The target, a Clostridium MazG nucleotide pyrophosphohydrolase domain-containing protein: MAGKVDLSISEMLEMSHKLWEKHKDTWSPMEPTHGKISILYMIEEIGEAIAIIKKKTEDGIMNDPKIRERFIEELGDVLMYYSDTLNRF

The starting design, an 88-residue minibinder: DERLERLFREAVRAVRRLLDEEPSPEELDAVLRRLVRLYDEAARESAATAAQIVFMISIVISLMDGSPPRHRSRQISRVIRRERARMR

Modelled complex:
């Protein structure tokens, strides 16, 4: 079994869906129509990660803890939108 | 590392409990601190593990303030820095 230090796709989808359930009265309905915006936001976050690579390079990401944290944080946002997109479709 | 694995699975269980129940502000804060400590241990060794912890931090932030997780990276950075300061 892969990685005890790892969230499965199923675990991420479950967490994301339950989070939505807690806010269902105020957040957009869990429907495919609203999935387009989730995927657009995911693309935006990938773009932010790319900008870091272009400005700070791979070496910055691997060797500077502050740059690495920024890069990881953008990828964490990608995971959130990835999960929301899959739950809506 | 067995210790990191145990702490990670404990954190996952804690976040699941927050999602299944009506947690108090104190319970949310305790889990947030646990996640930041775990993030500090993971970030140099595994980007994948660290990104998953950021995912969970984002969930807890949304539970605390009701905001959707949009453009959350700067908020996450501020939360992590704030929690590190409190641990000193």
């Amino acid at each position: 079994m892969a990685g005890k230090v790892d969230l499965s796709i199923s675990e991420m989808l479950e967490m994301s869906h339950k989070l939505w359930e807690k806010h269902k009265d105020t957040w957009s309905p869990m429907e495919p129509t609203h999935g387009k915006i989730s995927i657009l936001y995911m693309i935006e976050e990938i773009g932010e990660a790319i900008a870091i690579i272009k400005k700070k390079t791979e070496d910055g990401i691997m060797n500077d803890p502050k740059i690495r944290e920024r890069f990881i944080e953008e990828l964490g946002d990608v995971l959130m939108y990835y999960s929301d997109t899959l739950n809506r479709f | 590392d067995e210790r990191l694995e145990r702490l990670f699975r404990e954190a996952v269980r804690a976040v699941r409990r927050l999602l299944d129940e009506e947690p108090s502000p104190e319970e949310l804060d305790a889990v947030l601190r646990r996640l930041v400590r775990l993030y500090d241990e993971a970030a140099r060794e595994s980007a994948a593990t660290a990104a998953q912890i950021v995912f969970m931090i984002s969930i807890v932030i949304s539970l605390m303030d009701g905001s959707p997780p949009r453009h959350r990276s700067r908020q996450i950075s501020r939360v992590i820095r704030r929690e590190r300061a409190r641990m000193r």

The site was largely helical, with a nonpolar patch formed by target L7, M12, M15, L19, L79 and M80. Binder helices 1 and 3 covered this patch, the loop after helix 3 lay against target W27, and helix 4 faced acidic target residues including E69 and E73. All structures and outcomes described here were computed, and none was measured in an assay. Below, residues belong to the binder unless marked as the target's.

When the starting design received R9G+S77R, it was predicted to bind more strongly. G9 gave up a salt bridge to target E11, while R77 replaced serine's hydrogen bond to target E73 with salt bridges to target E73 and E74. That pairing plausibly outweighed the nearby positive charge of target R70, although neither substitution was tested alone. Both were carried forward.

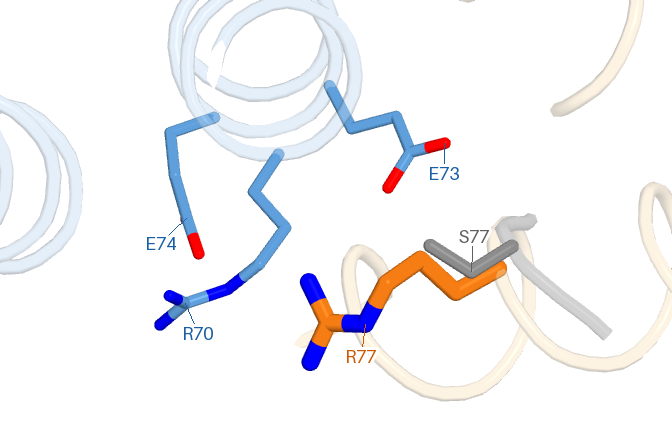
S77R beside target R70, E73 and E74, with the old side chain gray, the new one orange and target residues blue. Only one of the repeated predictions is pictured each time, with dashes for its possible hydrogen bonds; the text counts only contacts that most of the models share.

For the R13F+E22S variant, the predicted strength of binding persisted. F13 lost arginine's contact with target M1, and position 22 only grazed target K22 before and after. Both positions appeared peripheral, and the pair was not kept.

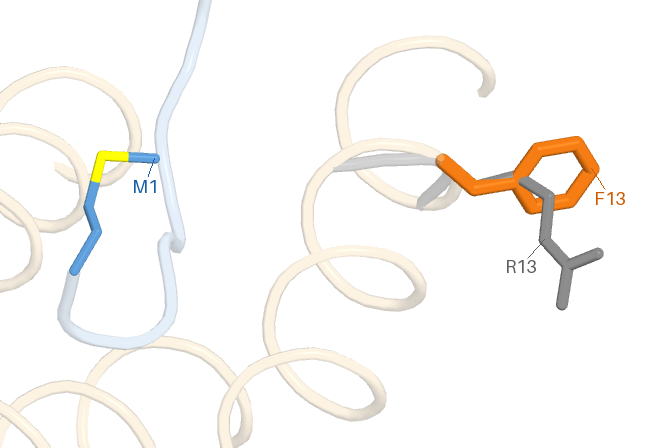
R13F near target M1.

Modelling of G9F+P68A indicated impaired binding. The new ring at position 9 merely brushed target K4 and D6, while F8 and V12 lost contact with target K4. A68 still rested against target W27, but removing proline may have loosened the loop.

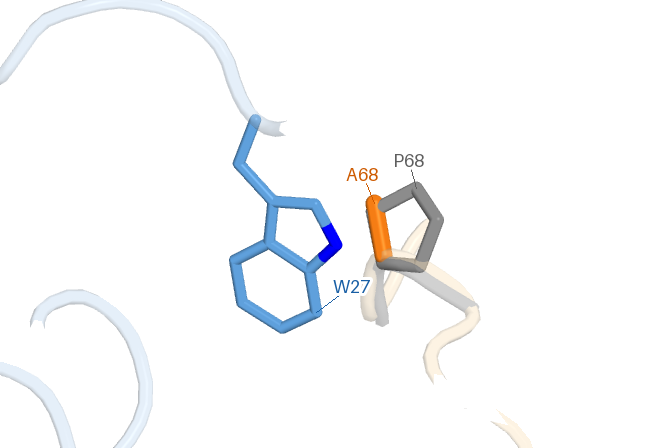
P68A beside target W27.

On evaluation, R16L+I59V+L63K was predicted to bind far more weakly than the best design so far. L16 traded salt bridges to target E11 and E14 for packing, and the shorter V59 scarcely reached target M15, L19 and M80. K63 put a positive charge beside target K22, where leucine had nestled. Poorer packing and poorer charge matching probably compounded each other.

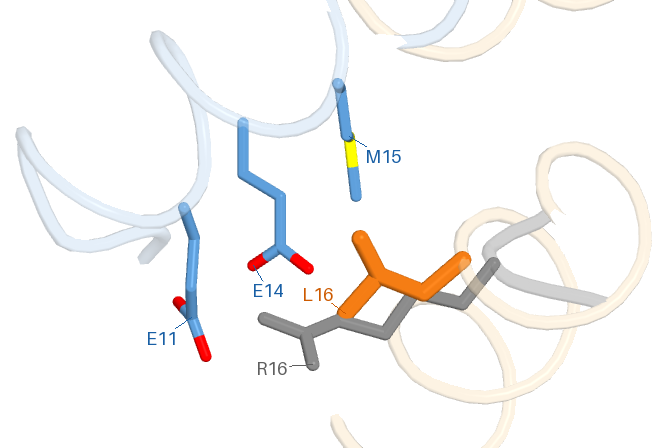
R16L with target E11, E14 and M15.

With L18S+A47V+I76V, the binder was expected to hold the target more strongly. S18 kept the backbone hydrogen bond to target K22, and V76 lost only a marginal contact with target E73. V47 offered more nonpolar surface than alanine to target I72, which Y39 now also touched. A snugger fit there was a plausible but unisolated cause. All three substitutions joined the best design so far.

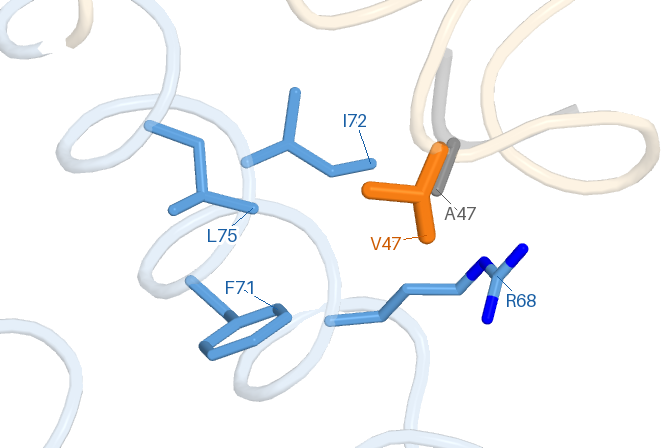
A47V among target R68, F71, I72 and L75.

For F8W+A51Y, the computed strength of binding shrank. W8 met the same target residues as phenylalanine, and Y51 reached target I72 as well as L75. Hydrogen bonds from A43 to target R68 and from T49 to target V5 disappeared, suggesting that the added bulk shifted the binder.

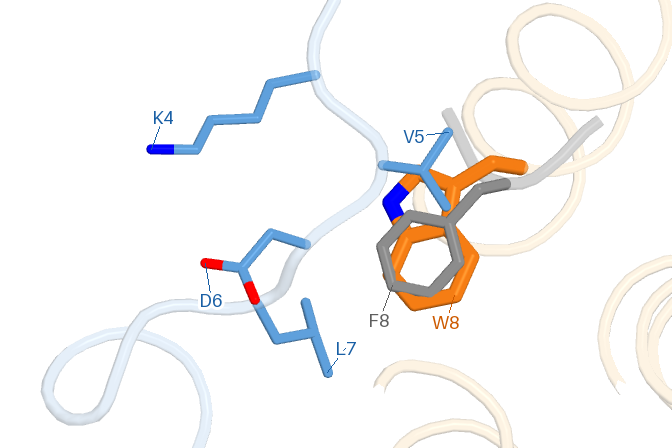
F8W alongside target K4, V5, D6 and L7.

The model returned essentially unaltered binding for R70F+M87R. F70 settled against target M80, Y81 and D84, whereas arginine had made only glancing contacts, and position 87 stayed off the interface. S62 lost contacts with target H23 and W27, perhaps cancelling the gain. Neither substitution was retained.

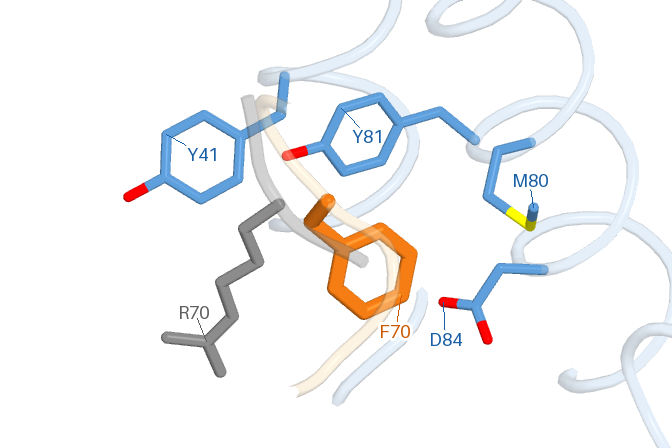
R70F with target Y41, M80, Y81 and D84.

The next step, V12A+R16S+A43R, was predicted to bind about as strongly as the best design so far, which remained in place. A12 drew back from target L7 and S16 lost the salt bridges to target E11 and E14, while R43 formed one with target E69. The new ion pair may have offset the losses on helix 1.

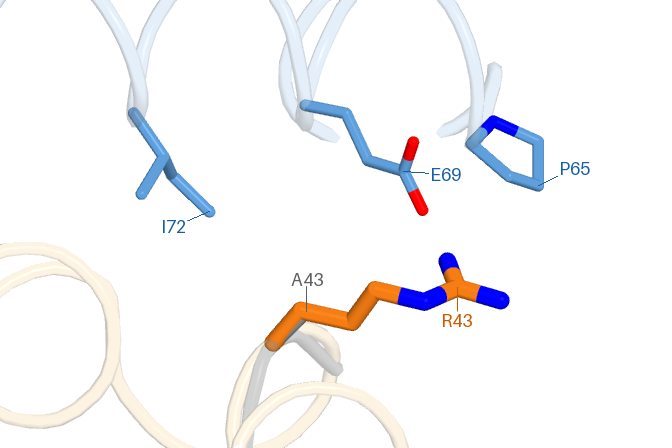
A43R near target P65, E69 and I72.

Given L4M+D20N+S67G, the binder was expected to bind less strongly. M4 still touched target V5, but N20 reduced a salt bridge with target K18 to a hydrogen bond and packing. Glycine may have made the loop more flexible, since neighboring P68 lost its contact with target W27.

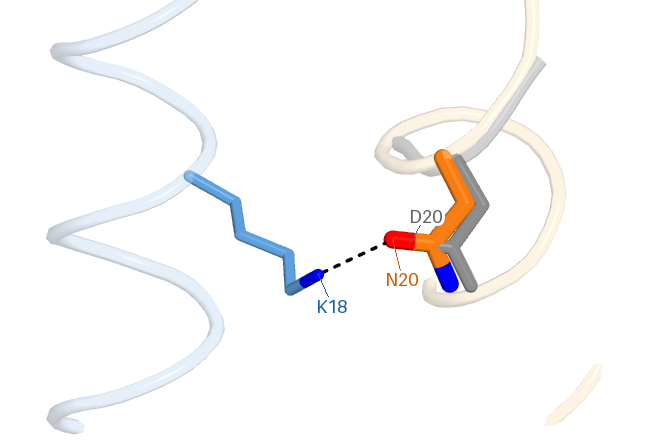
D20N beside target K18.

For the Q52R+M56F variant, modelled binding strength fell. R52 gained a salt bridge to target D6 but lost glutamine's hydrogen bond to the backbone of target L7. F56 touched target L7 and M15, as methionine had. L4 and E5 lost contact with target V5, so the larger side chains may have fitted poorly.

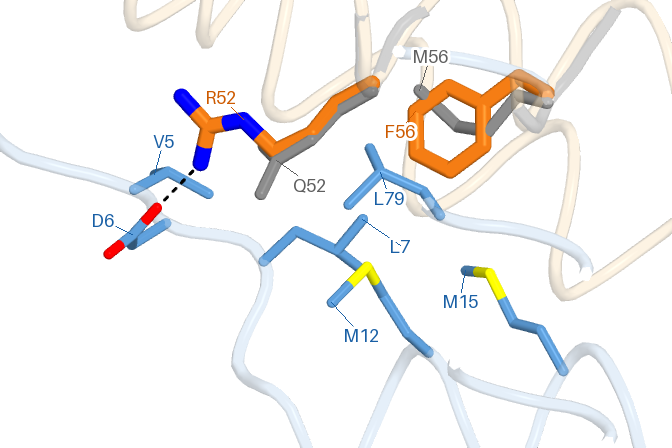
Q52R+M56F amid target V5, D6, L7, M12, M15 and L79.

Modelling of E5T+E22Y+H71F showed little change in binding, and the set was not adopted. T5 added contact with target K4, Y22 gave up a salt bridge to target K22, and F71 lost hydrogen bonds to target E45 and Y81. These polar links may have contributed little, as is common where water competes for them.

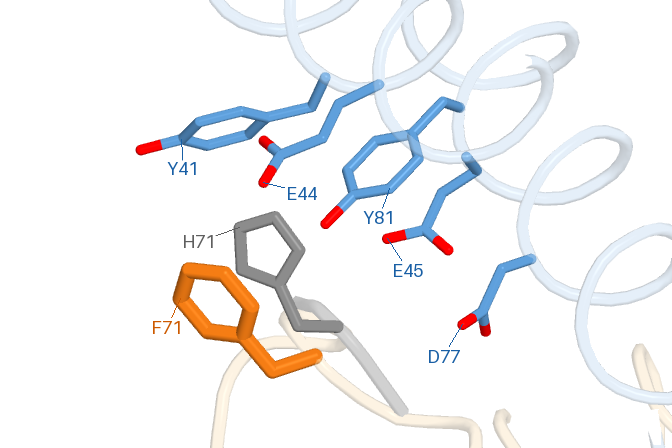
H71F with target Y41, E44, E45, D77 and Y81.

When evaluated, V12I+D20N roughly matched the best design so far in predicted binding and did not replace it. I12 kept contact with target L7 and added target K4, while N20 again lost the salt bridge to target K18. Either isoleucine compensated, or the earlier setback involving D20N owed more to L4M or S67G.

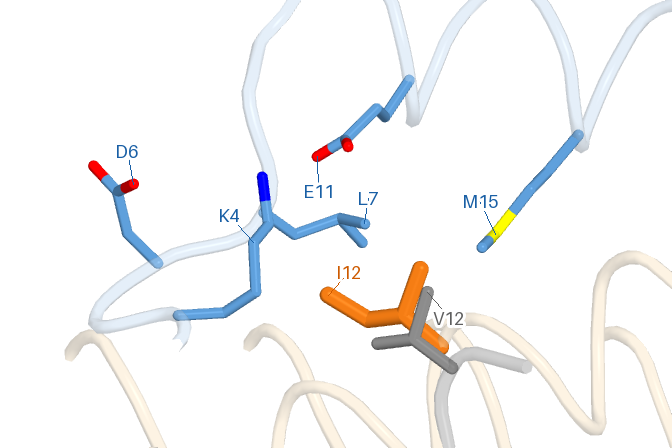
V12I near target K4, D6, L7, E11 and M15.

With R70K+R77M+R84F, the binder was predicted to hold the target less strongly. K70 leaned on target Y81, but M77 lost the salt bridge to target E73, and F84 lost the one to target E69 without finding a steady contact. This acidic face seemed to prefer positive partners.

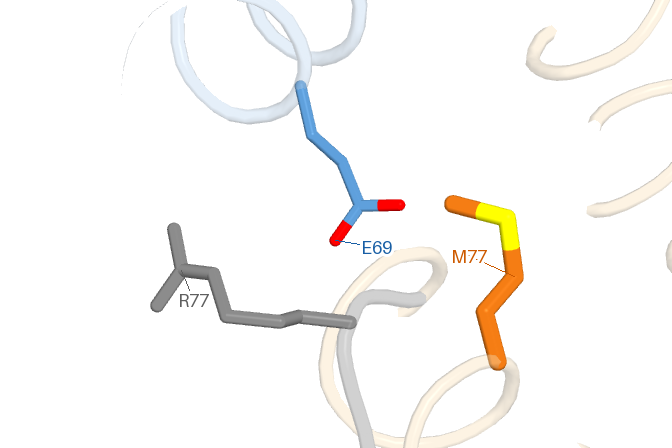
R77M near target E69, with the old binder laid onto the new pose.

For L19F+A51W, the computed strength of binding shrank sharply. F19 extended its contacts to target K22 and W51 to target L79, yet S18 and E21 lost their backbone hydrogen bonds to target K22. Crowding was a likely cause. Both variants with a ring at position 51 had now fared worse, though each carried another enlargement.

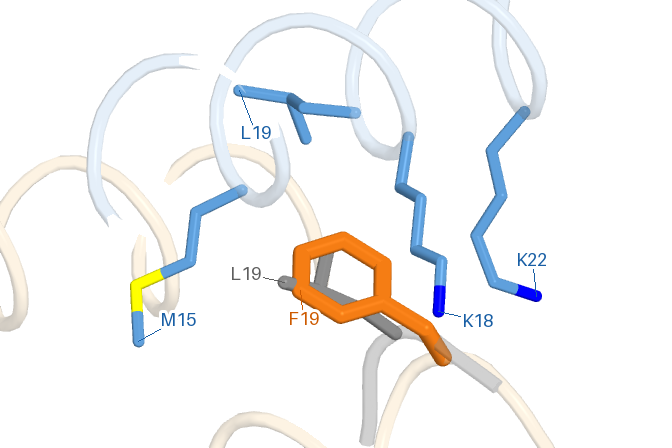
L19F against target M15, K18, L19 and K22.

The model gave about the same binding for E5S+Q52A, which was not carried forward. S5 formed a hydrogen bond to the backbone of target K4, while A52 still touched target L7 but no longer bonded to its backbone. Glutamine's bond thus seemed replaceable, making bulk or charge a likelier explanation for the Q52R+M56F result.

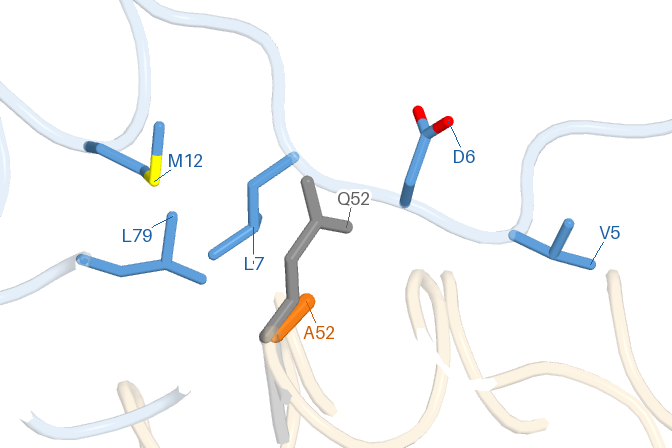
Q52A with target V5, D6, L7, M12 and L79.

On evaluation, V15R+P69L was predicted to bind far more weakly than the best design so far. V15 had lain against target M15, and P69 against target W27 and M80. The variant could not be placed reliably, so no new contacts could explain the result. A charge on the nonpolar patch and a less constrained loop were both possible causes.

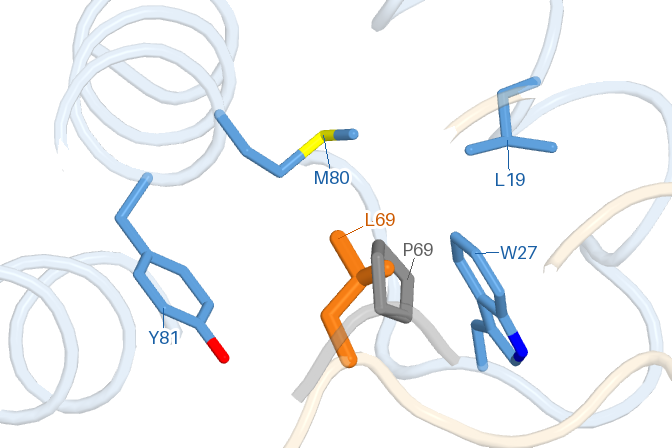
P69L with target L19, W27, M80 and Y81.

The best design overall carried R9G+L18S+A47V+I76V+S77R. Its interface was modelled with confidence, and it was predicted to bind more strongly than the starting design.

Its sequence: DERLERLFGEAVRAVRRSLDEEPSPEELDAVLRRLVRLYDEAARESVATAAQIVFMISIVISLMDGSPPRHRSRQVRRVIRRERARMR

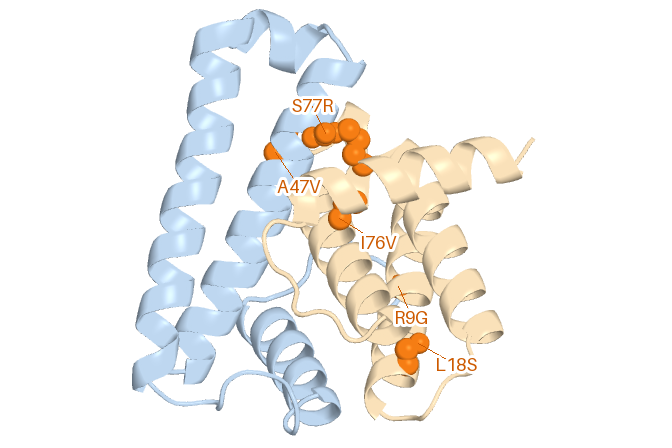
The final complex, with the target pale blue, the binder pale orange and side chains that differ from the start as orange spheres.

Taken together, the predictions favored a closely fitted nonpolar center, with F8, V15, L19, F55, M56, I59 and L63 covering the patch around target L7, M15 and L19. F55 reached widely across it but was never varied. Beside this center, they favored valine at 47 against target I72, a small residue at 51 against target L75, prolines at 68 and 69 by target W27, and arginines at 77 and 84 opposite target E73 and E69. Polar positions such as 5, 22 and 71 were more forgiving. Because substitutions always came in groups, each preference remained an inference. The changes to avoid, by these predictions, were larger rings at 8, 19, 51 or 56, a shorter side chain at 59, positive charge at 15 or 63, a looser loop, and removal of the positive charges facing the target from helix 4.